The target is a MarR regulatory protein from Acidobacteriota, possibly a single domain of it: MRIDAFLQESPMFAVNRTARSFEALATRAFIVDDLNFLEGLVLATILFEAPRQVKPSQLAEAFSTTRGNISHSLSSLEGKGLVQRKIDPADARAYLLTLKPTGKKCAMRVIAAFDKMQKDFEKKVGKAALKEALTVMRALDELAISSQH

The starting design is a 93-residue minibinder: GFDAEMAELDRQFDNLDDNDDEAMDALERKLRRALKRLRKAHRKAGGAEGAKLADYVEWTDEMIHVVRFFQRLYEVKADQNGEGEEYRARKRR

Predicted structure:
């Protein structure tokens, strides 16, 4: 299509399209555990931060998403028997999150899938080019954030 | 046998300190040696033993990927602290 040439030069579109492609890739990789991308990120983060307990508000901030989206994902994970919530004794409006044993196994598979994807990206693109792309993406994120008055 | 070895590797993985670079390297080496031996044994085995060994191969491979992911995080932290070149120099030795 004629618009394809324009879209190849658009960072706004390219990042958005790549994000959708990565979500699809992750969903296919996580299908054995019935997880979507955000659910996988939540599980992986809880595993990484252990033994430090993780709050839902920290997840929302880390992933630049709403507390509502995190709450929905946590309810889904809890219903699957992967995560347990406990009221934070220091803040009754907050929950502390832990992985159940099956949740730990799922988190390990998610992390393994991310590492495999990272290796494939490095092989195809090269470590140096990938590092520069991440630097550019961080700079663009900073500009977008600072433009929100 | 493999049963006892895999149980010990799982215990070491569960107790791994992701701020301990030497422990991560040591566990990765142990896992890679085990994976090589498991693959060799799996090629020779069939039936129930073959299926069990295939599960051990898959599980060991997953653990290696998780340890490597923690090592990447350690390197990122080292870069943020101005210690990234020291970290990489140690890995080349």
């Amino acid at each position: 299509m004629r618009i394809d040439a324009f879209l190849q030069e658009s960072p706004m579109f390219a990042v958005n399209r790549t994000a959708r492609s990565f979500e699809a890739l992750a969903t296919r990789a996580f299908i054995v555990d019935d997880l979507n991308f955000l659910e996988g990120l939540v599980l992986a983060t809880i595993l990484f931060e252990a033994p430090r307990q993780v709050k839902p508000s920290q997840l929302a901030e880390a992933f630049s998403t709403t507390r509502g989206n995190i709450s929905h994902s946590l309810s889904s994970l809890e219903g699957k028997g992967l995560v347990q919530r406990k009221i934070d004794p220091a803040d009754a409006r907050a929950y502390l999150l832990t992985l159940k044993p099956t949740g730990k196994k799922c988190a390990m598979r998610v992390i393994a899938a991310f590492d495999k994807m990272q290796k494939d990206f490095e092989k195809k693109v090269g470590k140096a080019a990938l590092k520069e792309a991440l630097t550019v993406m961080r700079a663009l994120d900073e500009l977008a954030i600072s433009s929100q008055h | 046998g493999f049963d006892a070895e895999m149980a010990e590797l799982d215990r070491q993985f569960d107790n791994l300190d992701d701020n301990d670079d030497e422990a991560m390297d040591a566990l990765e080496r142990k896992l890679r040696r085990a994976l090589k031996r498991l693959r060799k044994a799996h090629r020779k085995a069939g039936g129930a033993e073959g299926a069990k060994l295939a599960d051990y191969v898959e599980w060991t491979d997953e653990m290696i990927h998780v340890v490597r992911f923690f090592q990447r995080l350690y390197e990122v932290k080292a870069d943020q602290n101005g210690e990234g070149e020291e970290y990489r120099a140690r890995k080349r030795r």

The site is mostly helical. The target's Phe48, Met108, Ile111 and Ala112 offer nonpolar surface, bordered by Lys104, Lys105 and Arg109 at one end and Asp115, Lys116, Gln118, Lys119 and Glu122 at the other. The binder lays helix 3 along this surface, with support from helix 1.

All structures and outcomes here are computed, and none has been confirmed by experiment. Each design is compared with its parent, the best design up to that point. Substitutions are in the binder, on helix 3 unless noted.

## Design 1: His65Trp

His65Trp is predicted to diminish binding sharply. The parent's histidine rests against the target's Ala112, Asp115 and Lys116 and hydrogen-bonds to Asp115. The variant cannot be placed reliably on the target, perhaps because the larger ring cannot reproduce this close, partly polar fit.

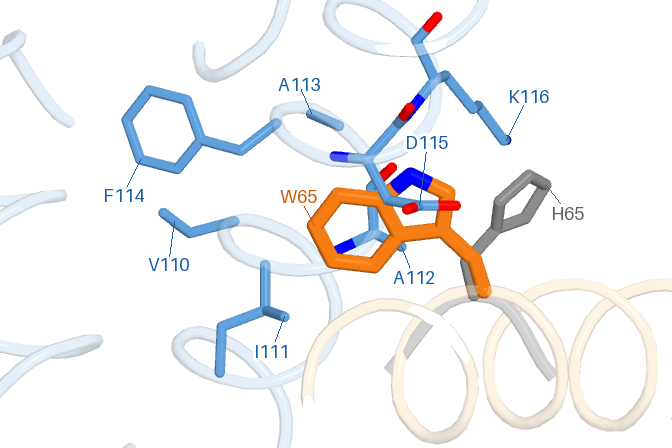
His65Trp overlaid on the parent's pose, with the old side chain gray, the new one orange and target residues, including Ala112, Asp115 and Lys116, blue. Each close-up shows one of several predicted models, with close polar atoms joined by dashes; the text follows the consensus of the predictions, so the two can differ.

## Design 2: Asp14Tyr + Val66His

With Asp14Tyr + Val66His, predicted binding is much weaker. Asp14, on helix 1, forms a salt bridge with the target's Lys104, while Val66 meets the target's Met108 and Ile111. No dependable pose emerges; removing the charge or putting a polar ring against nonpolar surface could each be responsible.

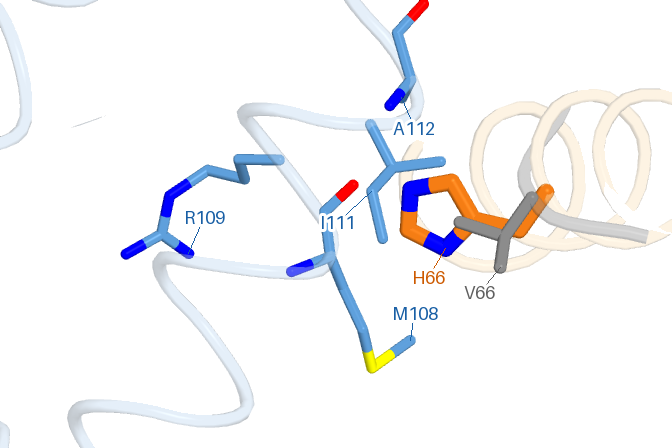
Val66His overlaid on the parent's pose near target Met108 and Ile111.

## Design 3: Arg68Gln

Arg68Gln is predicted to be neutral. Glutamine replaces a positive charge near the target's Lys119 with a hydrogen bond to it. Elsewhere, Met63 gains contact with the target's Met108, and Arg72 loses its salt bridge to the target's Glu122. These changes may cancel, and the parent keeps Arg68.

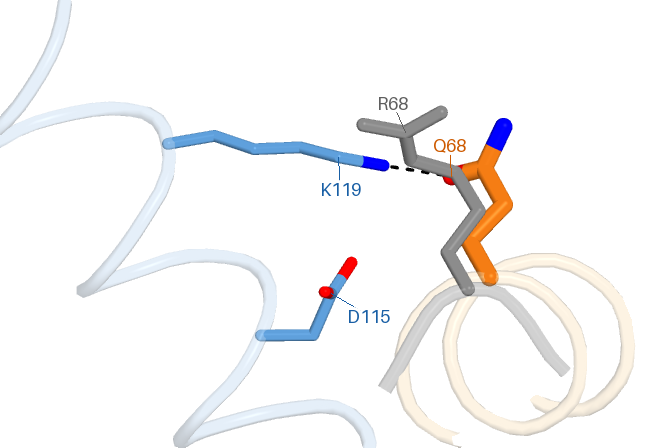
Arg68Gln beside target Asp115 and Lys119.

## Design 4: Phe70Ile + Arg72His

Phe70Ile + Arg72His is computed to be highly unfavorable. In the parent, Phe70 touches the target's Phe48, and Arg72 lies along the target's Gln118 while pairing with its Asp115 and Glu122. The variant's placement is uncertain, and losing the aromatic ring cannot be separated from losing the long, charged side chain.

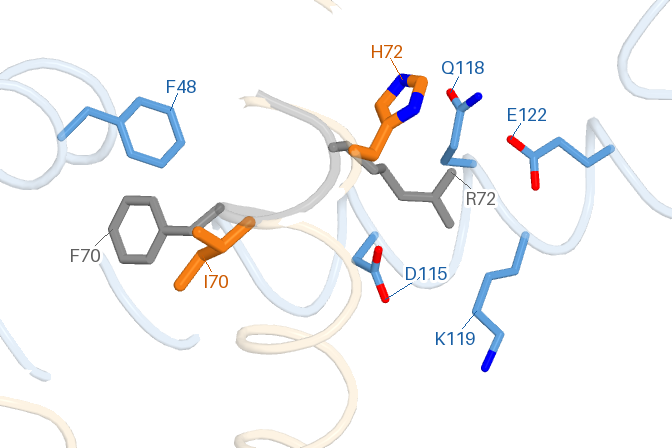
Phe70Ile + Arg72His overlaid on the parent's pose, with target Phe48, Asp115 and Glu122.

## Design 5: Arg72Thr

With Arg72Thr alone, the modelled interaction gets weaker. Threonine is short and uncharged, so it cannot supply arginine's salt bridges. That is a plausible cause, although there is no trustworthy pose to inspect.

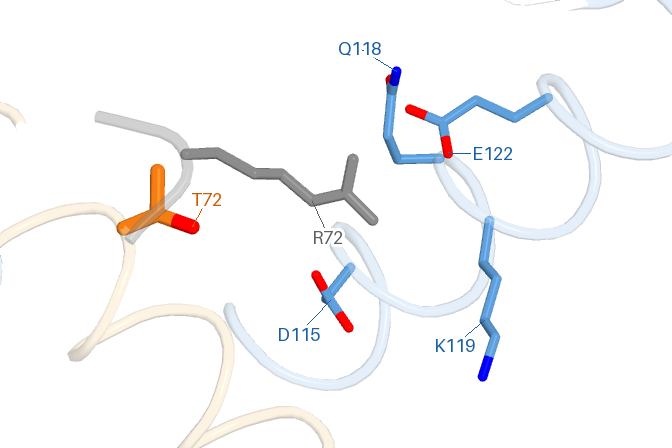
Arg72Thr near target Asp115, Gln118 and Glu122.

## Design 6: Val66Leu + Arg72Lys

Val66Leu + Arg72Lys is predicted to be strongly deleterious. Leucine keeps position 66 nonpolar and lysine keeps position 72 positive, yet no convincing complex forms in the prediction. Shape or reach therefore seems to matter at one or both positions.

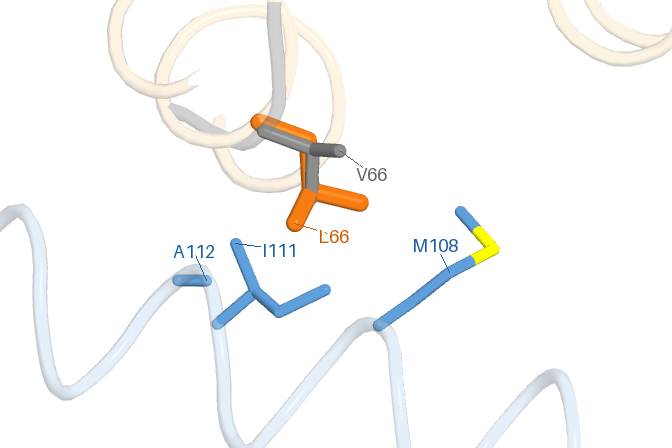
Val66Leu overlaid on the parent's pose near target Met108, Ile111 and Ala112.

## Design 7: Trp59Tyr

Trp59Tyr is predicted to boost binding, and this design becomes the parent. Tryptophan only grazes the target's Lys105 and Met108, whereas tyrosine settles against Met108 and hydrogen-bonds to the target's Lys104. A smaller ring tipped with a hydroxyl appears to suit this boundary between nonpolar and charged surface. The binder's Asp10 and Asp79 also gain salt bridges to the target's Lys104 and Lys131, respectively, while Glu62 loses contact with the target's Ala112.

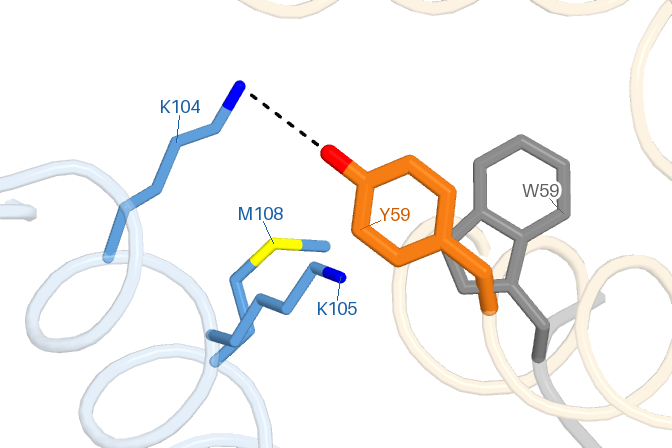
Trp59Tyr beside target Lys104, Lys105 and Met108.

## Design 8: Phe70Thr + Arg72Ser

Predicted binding is far weaker with Phe70Thr + Arg72Ser. Small polar side chains replace large ones that reach the target's Phe48, Asp115, Gln118 and Glu122. They probably fall short of those partners, but the variant's pose is unresolved.

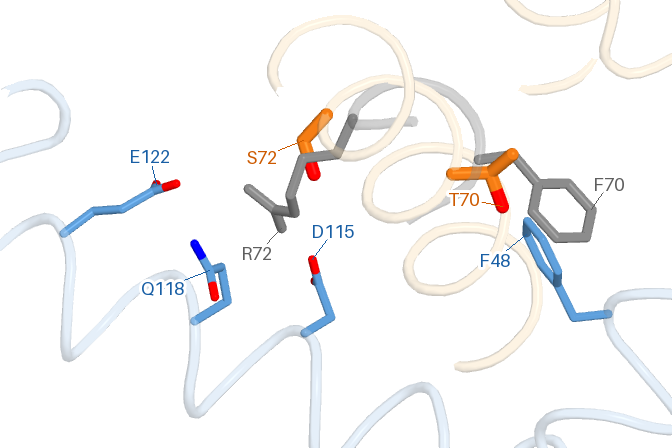
Phe70Thr + Arg72Ser overlaid on the parent's pose, with target Phe48, Asp115, Gln118 and Glu122.

## Design 9: Arg68Lys + Phe70Val

Arg68Lys + Phe70Val makes the modelled interaction much weaker. In this parent, Arg68 forms a salt bridge with the target's Asp115; lysine gives that up and merely brushes the target's Lys119. Val70 still meets the target's Phe48. The lost bridge, the smaller side chain at 70, or both may account for the drop.

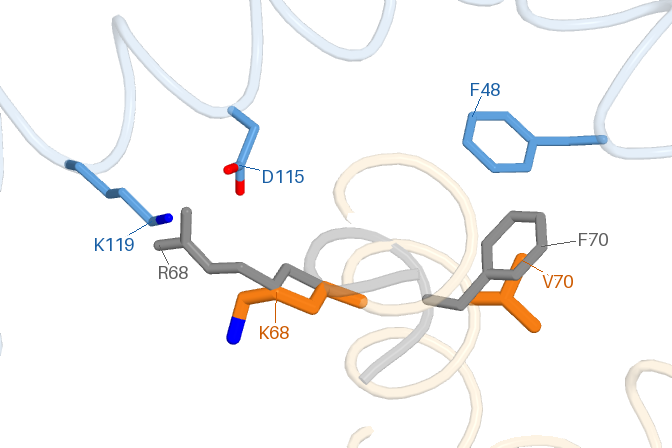
Arg68Lys + Phe70Val with target Phe48, Asp115 and Lys119.

## Design 10: Phe69Ile + Phe70Tyr

Phe69Ile + Phe70Tyr is computed to be very unfavorable. Both positions keep contact with the target's Phe48, and Ile69 retains the target's Ile111 while adding Asp115. Elsewhere, Arg68 and Arg72 lose packing against the target's Asp115 and Gln118, respectively, and Asp79 loses its salt bridge. The pair may shift how the helix sits.

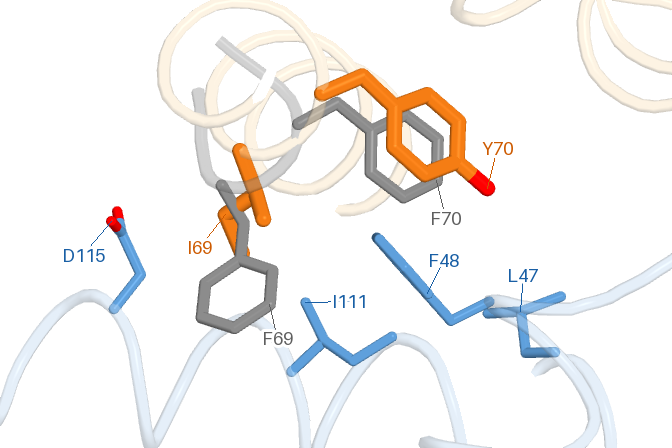
Phe69Ile + Phe70Tyr with target Phe48, Ile111 and Asp115.

## Design 11: Glu62Phe + Met63Leu

Glu62Phe + Met63Leu is predicted to diminish binding greatly. The parent's Glu62 leans on the target's Arg109, and Met63 on the target's Met108. A rigid ring at 62 or branching at 63 might fit poorly, but without a reliable pose this remains conjecture.

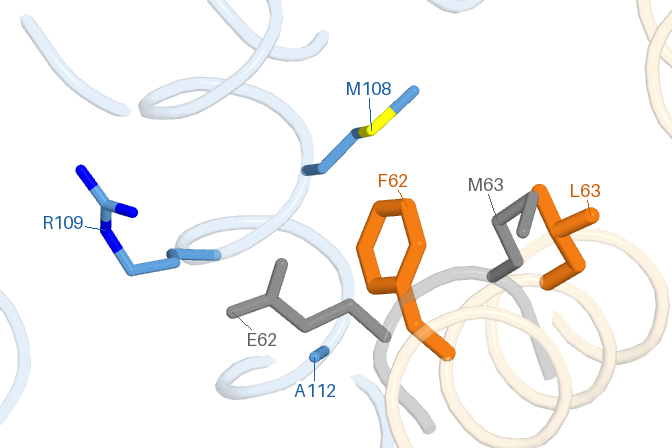
Glu62Phe + Met63Leu near target Met108, Arg109 and Ala112.

## Design 12: Glu62Leu + Phe69Gln

With Glu62Leu + Phe69Gln, predicted binding is much stronger, and both substitutions are carried forward. Where glutamate touches only the target's Arg109, leucine also reaches Lys105 and Met108. Lysine and arginine have nonpolar stems that can accommodate leucine, and the binder's Glu58 now forms salt bridges with the charged ends of Lys105 and Arg109.

Gln69 preserves phenylalanine's contacts with the target's Phe48 and Ile111, and adds packing and a hydrogen bond with the target's Asp115. Both changes look useful, but neither is tested alone.

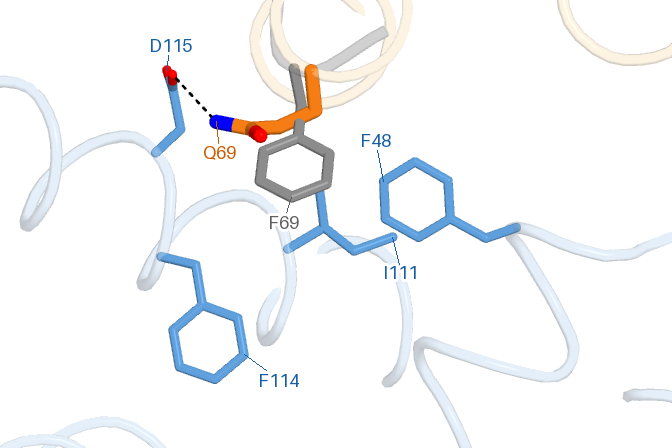
Phe69Gln among target Phe48, Ile111 and Asp115.

## Design 13: Met63Val + His65Phe

Met63Val + His65Phe is predicted to be severely deleterious, and its placement is unreliable. Valine has less reach toward the target's Met108, and phenylalanine cannot make histidine's hydrogen bond to the target's Asp115. The result agrees with His65Trp, although either substitution could contribute.

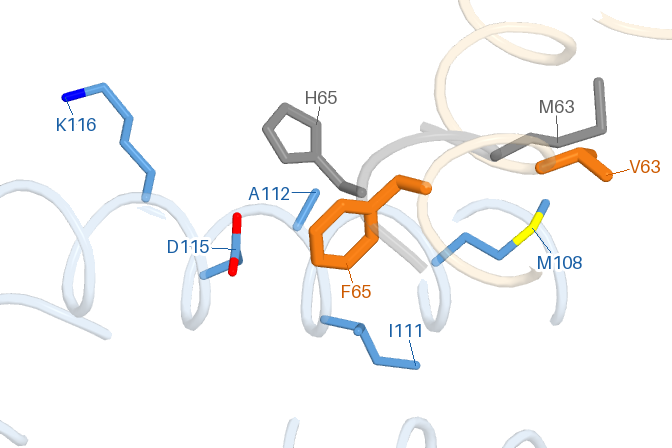
Met63Val + His65Phe near target Met108, Ala112 and Asp115.

## Design 14: Arg72Lys

Arg72Lys is computed to be unfavorable. Lysine keeps the salt bridge to the target's Asp115 but loses the target's Glu122 and Gln118. The binder's Met63, His65 and Arg68 also lose packing against the target's Met108, Lys116 and Lys119, respectively. Positive charge alone apparently does not replace arginine.

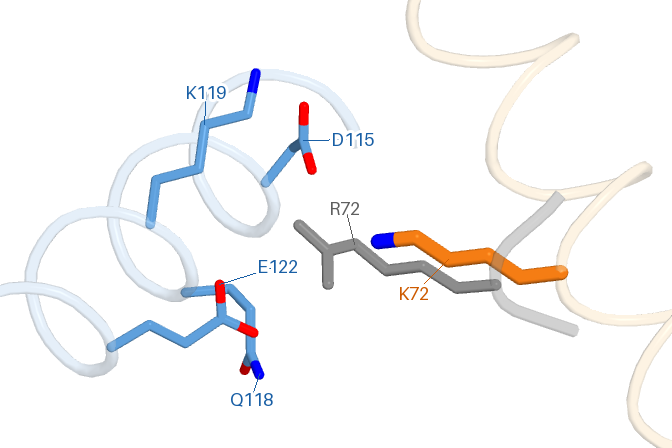
Arg72Lys beside target Asp115, Gln118 and Glu122.

## Design 15: Arg72Ser

The modelled interaction gets weaker with Arg72Ser. Serine makes no consistent contact with the target, and the same packing is lost at binder positions 63, 65 and 68. Since lysine and serine both lose the target's Gln118, reaching that residue may be part of arginine's value.

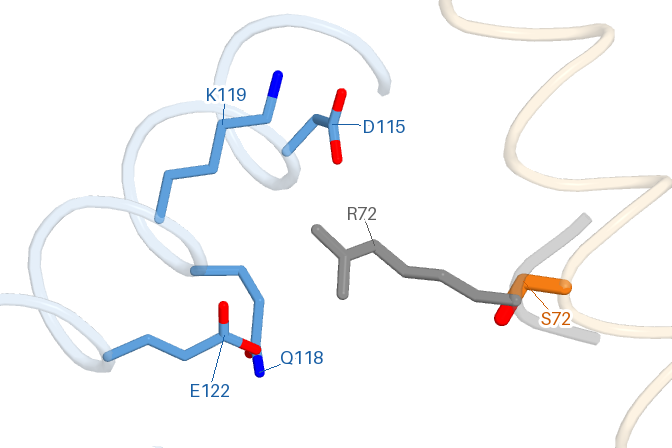
Arg72Ser with target Asp115, Gln118 and Glu122.

## Design 16: Phe70His + Arg72Tyr

Phe70His + Arg72Tyr is predicted to be beneficial, and the pair is kept. His70 maintains contact with the target's Phe48. Tyr72 gives up the salt bridges but still lies against the target's Gln118, which gains a hydrogen bond from the binder's Gln69. Charge at 72 is thus dispensable in this combination, possibly because a broad ring preserves the packing. The separate contributions are unknown.

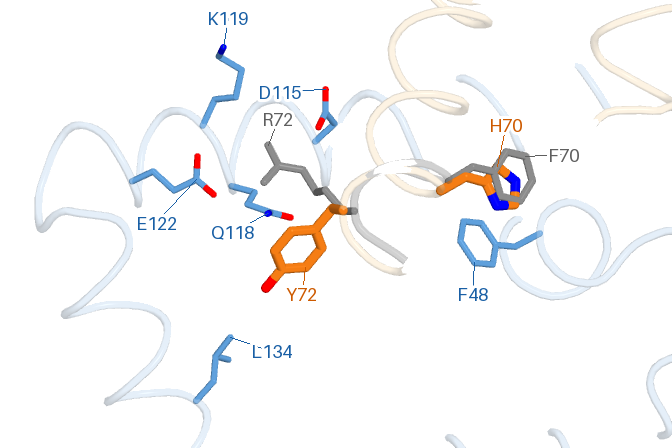
Phe70His + Arg72Tyr with target Phe48, Asp115, Gln118 and Glu122.

## Design 17: Val66Ile

Val66Ile leaves predicted binding far weaker, so valine stays. Isoleucine touches the same target residues, Met108 and Ile111. However, Arg68 loses packing against the target's Asp115 and Lys119, and Gln69 loses its hydrogen bond to the target's Gln118. The extra carbon may hold the helix slightly away from the surface.

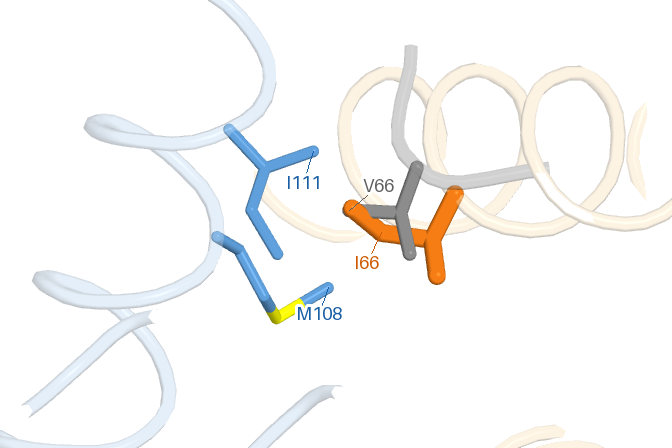
Val66Ile against target Met108 and Ile111.

## The resulting binder

The best overall is design 16, which carries Trp59Tyr + Glu62Leu + Phe69Gln + Phe70His + Arg72Tyr and has much stronger predicted binding than the start: GFDAEMAELDRQFDNLDDNDDEAMDALERKLRRALKRLRKAHRKAGGAEGAKLADYVEYTDLMIHVVRQHQYLYEVKADQNGEGEEYRARKRR

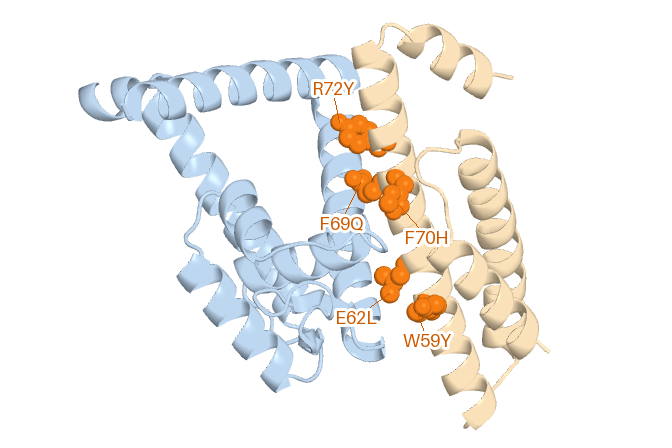
The final complex, with the target pale blue, the binder pale orange and side chains that differ from the start as orange spheres.

The predictions favor a close fit at the center of helix 3: a small nonpolar valine at 66 against the target's Met108 and Ile111, and histidine at 65 hydrogen-bonding to the target's Asp115. Toward the target's Lys104, Lys105 and Arg109, they favor tyrosine at 59 and leucine at 62, accompanied by Met63 and by salt bridges from the binder's Asp10, Asp14 and Glu58.

Toward the target's Phe48, Asp115 and Gln118, the favored side chains combine packing surface with polar groups: Arg68, Gln69, His70 and Tyr72. Glutamine is tolerated at 68 in the starting design. Leu62 with Gln69, and His70 with Tyr72, are supported only as pairs.

The predictions argue against enlarging position 66, putting bulkier rings at 65, or placing serine, threonine or lysine at 72. Isoleucine, valine, threonine and tyrosine at 70 also warrant caution, though each appears only alongside another substitution.